# Side-chain changes in a minibinder against HigA

The target is the addiction module antidote protein HigA from Capnocytophaga.

Target sequence: MITNKLVPFIATHPGEVIKDEIEARNISQQTFASLLGVEVSYLDELLNAKRNITVDIALLLEKELKIPASFWLNLQSQYNLDSREIEMKYAKTITKQQKQEQLVFEELLIN

Starting binder sequence: SLEDKFVEKVKEVEGKPKEEAKKEIVDFVKENLEKKVDAELAIRMIDQQVKKAELAGGDRPVDYERLLNNVIQNQ

A model of the two together, with the target as the first chain:
Amino acid sequence: MITNKLVPFIATHPGEVIKDEIEARNISQQTFASLLGVEVSYLDELLNAKRNITVDIALLLEKELKIPASFWLNLQSQYNLDSREIEMKYAKTITKQQKQEQLVFEELLIN
Amino acid sequence: SLEDKFVEKVKEVEGKPKEEAKKEIVDFVKENLEKKVDAELAIRMIDQQVKKAELAGGDRPVDYERLLNNVIQNQ
Repeated sequence: MITNKLVPFIATHPGEVIKDEIEARNISQQTFASLLGVEVSYLDELLNAKRNITVDIALLLEKELKIPASFWLNLQSQYNLDSREIEMKYAKTITKQQKQEQLVFEELLIN
Repeated sequence: SLEDKFVEKVKEVEGKPKEEAKKEIVDFVKENLEKKVDAELAIRMIDQQVKKAELAGGDRPVDYERLLNNVIQNQ
């Protein structure tokens, strides 16, 4: 029985933080993409957690936002760890259900 | 150290109402982070995470240590 496929644990991607920060500073996504030297589509993917922060992007973020590159890289690592932890909990739940189904099947064969 | 004070503040707000815990963490950030940029960043992260917790059903407390650890460590 699967009552909740996702553990209610919210992983925070650095893109969410970037999005809030540029909004607070009144910088449009188009302008910020230009400041970073990237395509608007690249930035959009980053802000929506479709891309990871790279070292190069972290250094550009430090230059433009005055927030250390180490902050961005650490936040990315934390997101990756949190996301993997959520995936592993889900996988364990499915595996537990599959093992129960196998036990029922094996009991039927014995009887 | 600032990290130790932060951990103690998080422990102090455990079990408190969400609104009171948020206020105490925001106050801690304003009082203890030296750079305005860092305090404003932290407050925005707090506001966003509180909103996400409310939308997700309202029962889950915000994990302030996980949320702000990187900001605190960069002081």

Every structure and binding outcome here is predicted from a computer model of the interface, not measured.

## The face of helix 3

The first variant, L41→V, changes a binder leucine that rests against the target's I67 and F71. Carrying it, the binder is predicted to interact more weakly than the starting design. The model cannot place the variant reliably, but the shorter valine probably falls short of those hydrophobic partners.

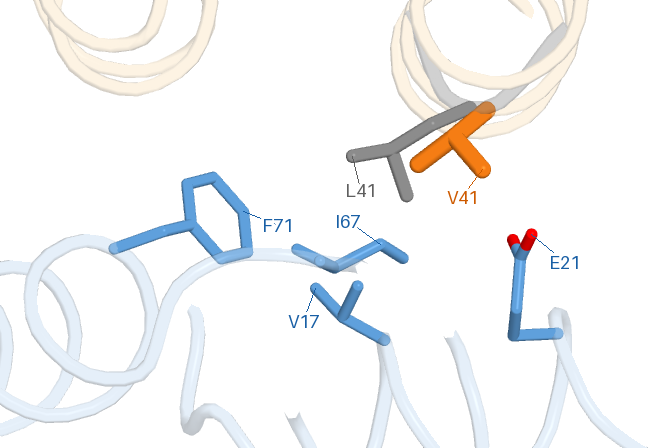
L41→V laid onto the earlier pose, with the old side chain gray, the new one orange and target residues V17, E21, I67 and F71 blue. The close-ups each come from a single predicted structure, whose polar contacts are dashed; some don't hold up in repeat predictions, and the text doesn't count them.

R44→L replaces an arginine that forms a salt bridge with target E21 and lies against A24. For this binder, the change is expected to hinder binding. No dependable structure emerges, though losing the charge pair is a likely cause.

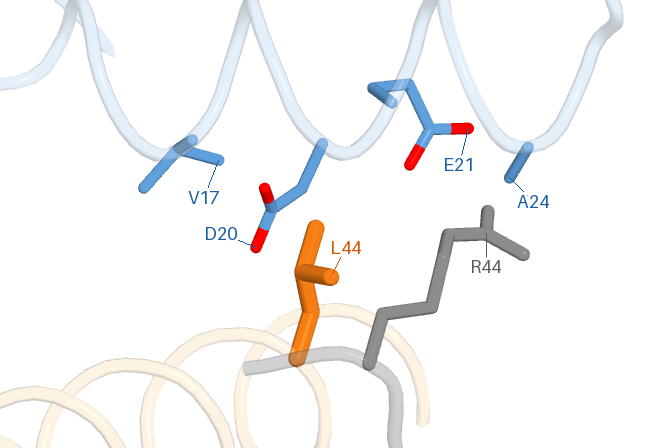
R44→L beside target V17, D20, E21 and A24.

## Helix 4 and the loop before it

N74→F changes a binder asparagine that only grazes target P68, S70 and F71. Scoring suggests better binding, so this becomes the best design so far. The new ring settles against target F71, which may bury more nonpolar surface in this version of the binder.

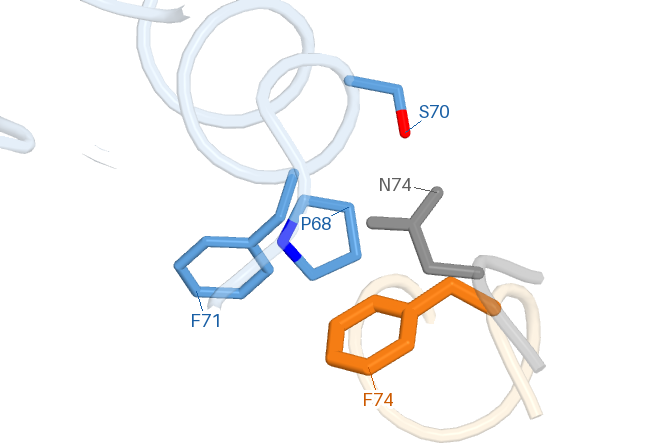
N74→F beside target P68, S70 and F71.

N70→D alters another helix 4 asparagine, which leans on target F71. Predicted affinity is greatly reduced, and the binding arrangement is uncertain. Aspartate has nearly the same shape as asparagine, so the probable cost is partly burying a negative charge beside an aromatic ring.

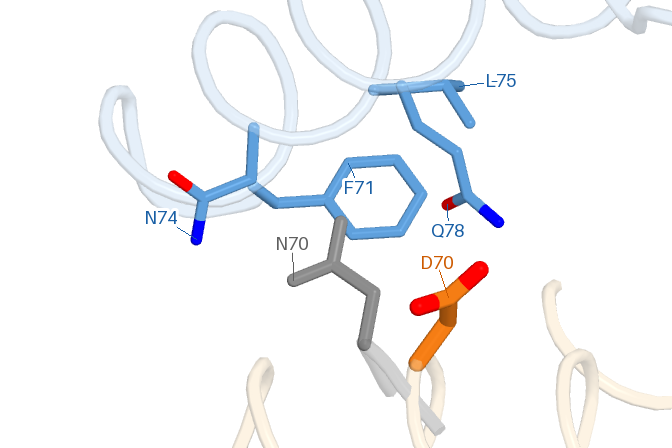
N70→D laid onto the earlier pose, with target F71, N74, L75 and Q78.

In the binder's loop, D63→T replaces an aspartate that touches target L6 and F9. Set against the best design so far, its computed affinity comes out behind. There is no trustworthy pose to explain why, though a branched threonine may suit the loop's shape less well.

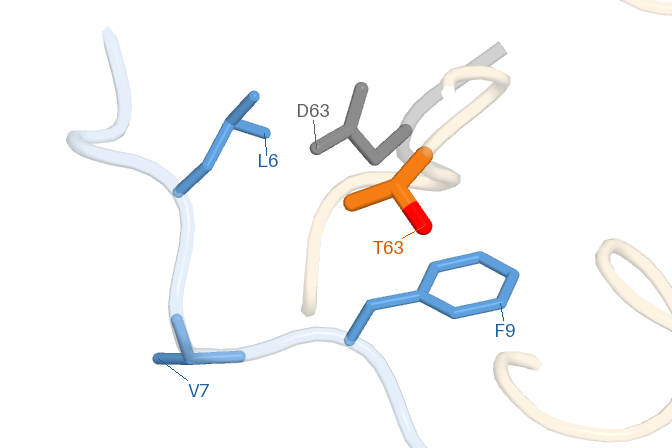
D63→T laid onto the earlier pose, with target L6, V7 and F9.

V71→W changes the binder valine that sits against target F71. With tryptophan there, the modelled interaction is far weaker than that of the best design so far. The model finds no convincing placement, plausibly because the double ring overfills the space.

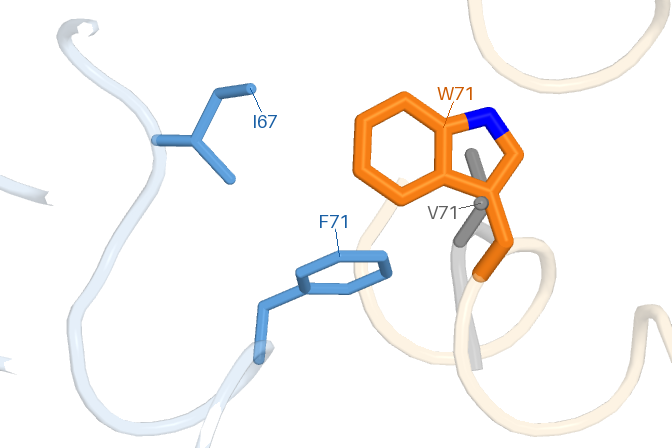
V71→W beside target I67 and F71.

## Around the target's acidic residues and F71

On helix 3, Q48→R replaces a glutamine that hydrogen-bonds to target D20. The change is predicted to help binding and is carried forward alongside F74. Arginine makes a salt bridge with D20 and lies along target E16, so its positive charge likely complements this acidic patch.

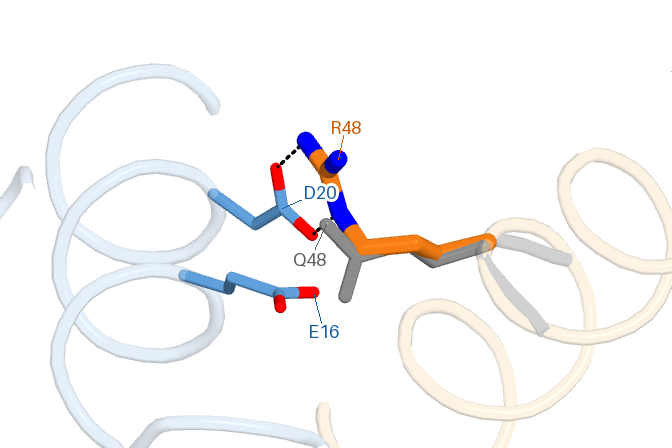
Q48→R beside target E16 and D20.

L41→R changes the leucine that now contacts target E21, I67 and F71. Scoring suggests much poorer binding. Arginine gains a salt bridge with E21, but leaves F71 and approaches the target's positively charged R25. The binder shifts, and although its N70 and Q73 gain hydrogen bonds, its N70, V71 and F74 all lose packing contacts. Lost packing and charge repulsion probably outweigh the new polar bonds.

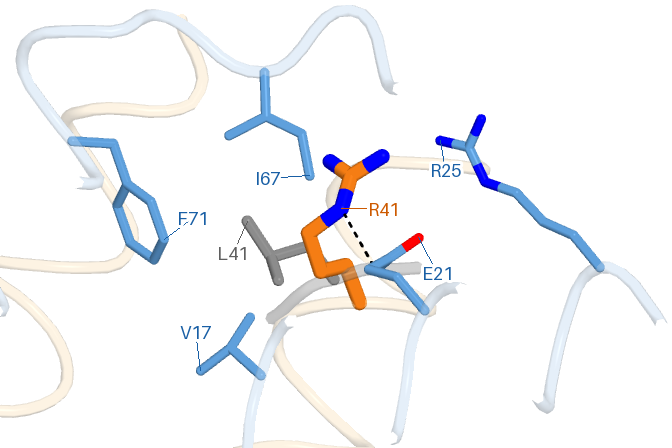
L41→R among target V17, E21, R25, I67 and F71.

R66→K swaps a helix 4 arginine that pairs with target D82. Its predicted affinity comes out about even with the best design so far, which keeps R66. Lysine preserves the salt bridge and also touches target Q78, suggesting that either positive side chain can serve.

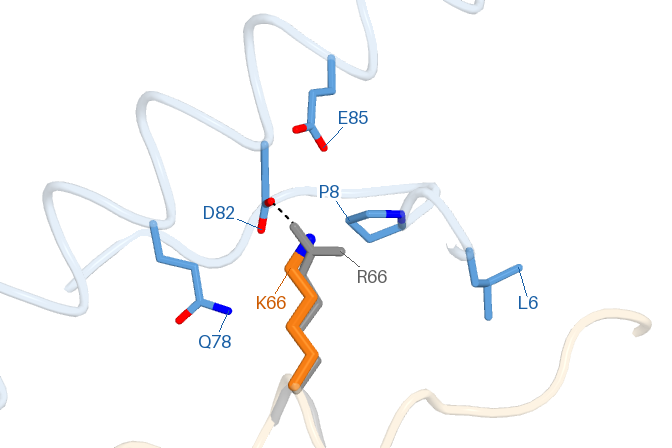
R66→K among target L6, P8, Q78, D82 and E85.

V71→W comes up again, now with R48 in the binder and the valine still against target F71. Computed affinity is again sharply reduced. This time tryptophan is seen touching F71, but the binder moves and its M45 loses contact with that ring. This supports the inference that extra bulk disrupts neighbouring packing.

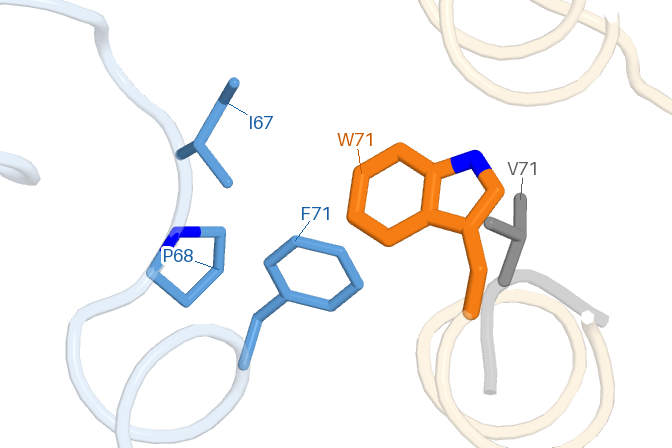
V71→W beside target I67, P68 and F71.

R44→Y replaces the arginine that bridges to target E21 and rests on A24. The variant's predicted affinity falls far behind that of the best design so far. Its placement is unresolved, but tyrosine, like leucine, lacks a positive charge, which points again to the salt bridge.

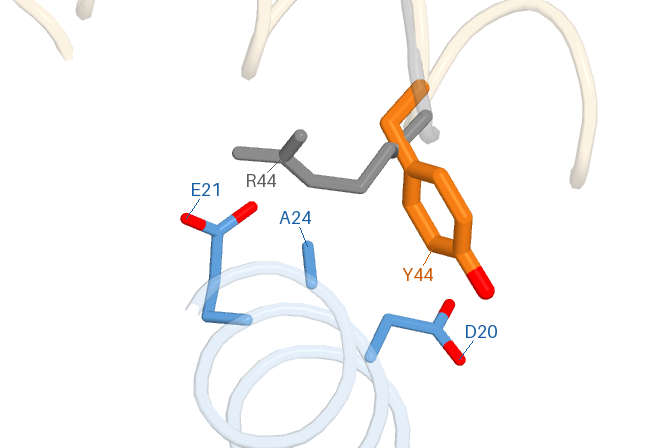
R44→Y laid onto the earlier pose, with target D20, E21 and A24.

## The end of helix 4 and the loop

F74→N restores the starting asparagine in place of a phenylalanine that now contacts target S70 and F71. Carrying it, the binder forms a stronger predicted interaction and becomes the best design so far. The asparagine only brushes those residues, while binder N70 gains contact with the target's own N74.

The opposite change was also favored, and the only sequence difference between the two comparisons is Q48→R. The contacts do not explain the reversal, which could reflect that context or variability in the predictions.

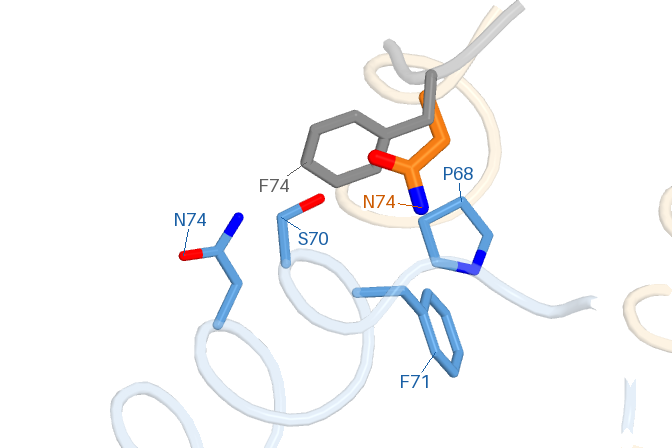
Binder F74→N beside target P68, S70, F71 and N74.

R60→Y changes a loop arginine that touches target V7 and P8 and hydrogen-bonds to the V7 backbone. In the model it is roughly binding-neutral, so R60 stays. Tyrosine spreads across target V7 through I10 and bonds to the F9 backbone. It may simply trade one set of interactions for another of similar worth.

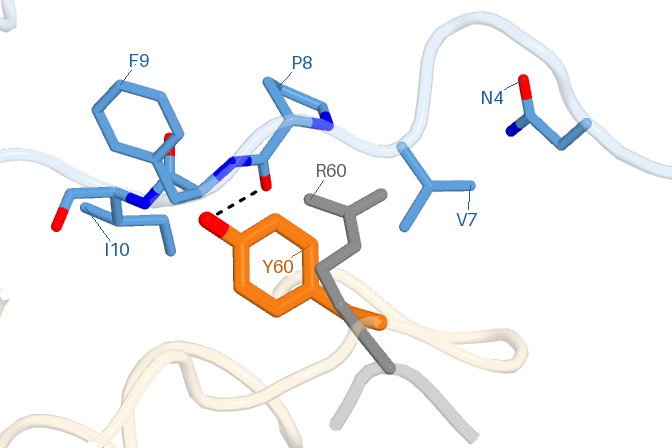
R60→Y beside target N4, V7, P8, F9 and I10.

N74→L replaces the restored binder asparagine, which lightly touches target S70 and F71. Scoring suggests poorer binding than for the best design so far. Leucine meets F71 and the binder shifts. Its R48 gains a salt bridge with target E16 and its R66 trades target F9 for Q78, while its L41 loses target E21 and its Q49 loses a hydrogen bond to the target backbone. The rearrangement may be the cost, and packing against F71 from this position seems to bring no consistent benefit.

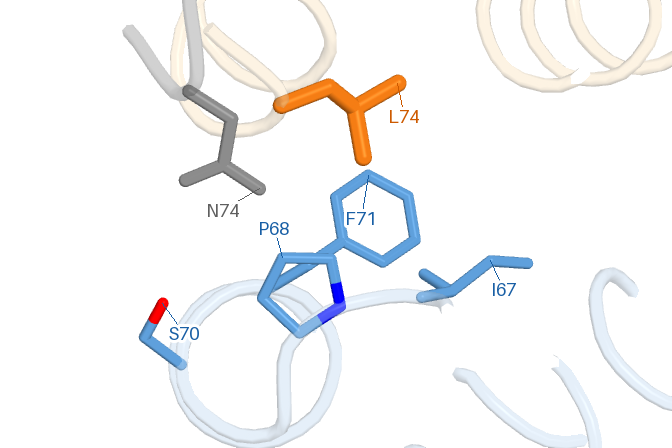
N74→L beside target I67, P68, S70 and F71.

## Along helix 3

D38→M changes a binder aspartate with no steady partner on the target. Predicted affinity is improved, and M38 joins R48 in the best design so far. Methionine reaches target I67 and P68, plausibly extending the hydrophobic contact beside binder L41. Elsewhere in the binder, N70 and N74 gain hydrogen bonds while R44, M45 and Q49 give up some contacts, so the benefit may not be purely local.

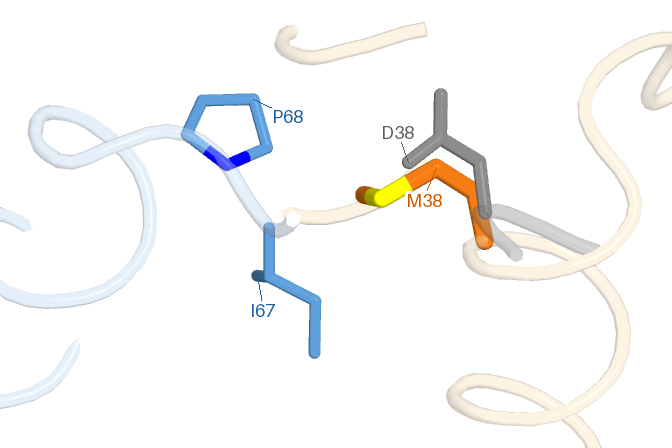
D38→M beside target I67 and P68.

R48→I replaces the arginine that lies along target E16 and pairs with D20. Set against the best design so far, its computed affinity comes out behind. Isoleucine touches both acidic residues but cannot form a salt bridge, the likely reason for the drop. Binder K52 also gains a hydrogen bond to target T12, and binder N74 loses its packing against target S70.

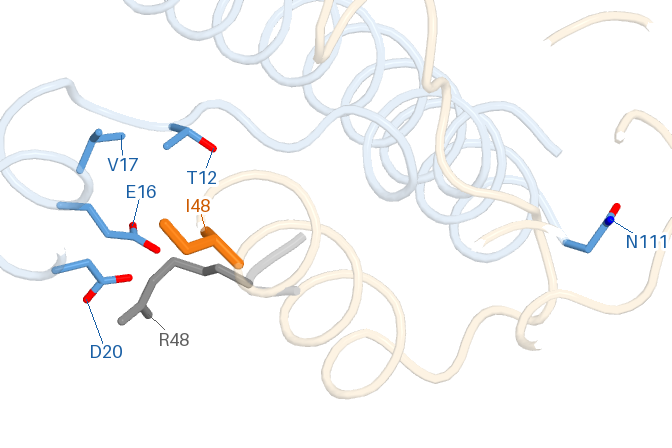
R48→I among target T12, E16, V17, D20 and N111.

## The whole interface

The best design overall carries D38→M and Q48→R, and is predicted to bind far better than the start, with a confidently modelled interface.

Final binder sequence: SLEDKFVEKVKEVEGKPKEEAKKEIVDFVKENLEKKVMAELAIRMIDRQVKKAELAGGDRPVDYERLLNNVIQNQ

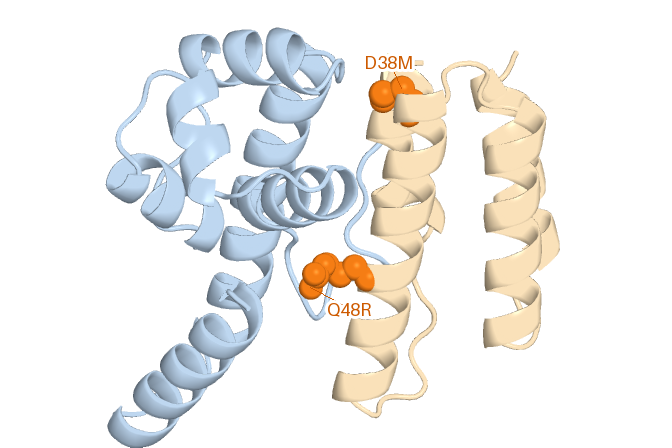
The final complex, with the target pale blue, the binder pale orange and the changed side chains, M38 and R48, as orange spheres.

The predictions favor a hydrophobic centre, with binder V37, M38, L41, M45 and V71 covering target I67, P68 and F71. Fit appears to matter: leucine is preferred to valine or arginine at 41, valine to tryptophan at 71, and methionine to aspartate at 38. Beside this centre, neutral N70 is strongly preferred to aspartate. Asparagine also suits binder position 74 once R48 is present, though the evidence there is mixed.

Around the centre, the predictions favor positive side chains facing the target's acids: binder R44 with E21, R48 with D20, and arginine or lysine at 66 with D82. Binder K52 likewise pairs with target E16, although it, like V37 and M45, is never varied. The binder's loop accepts arginine or tyrosine at 60 and prefers aspartate to threonine at 63. The changes to avoid are removing the charge at 44 or 48, adding charge at 41 or 70, shortening L41, and crowding the target's F71 with a bulky residue at binder position 71.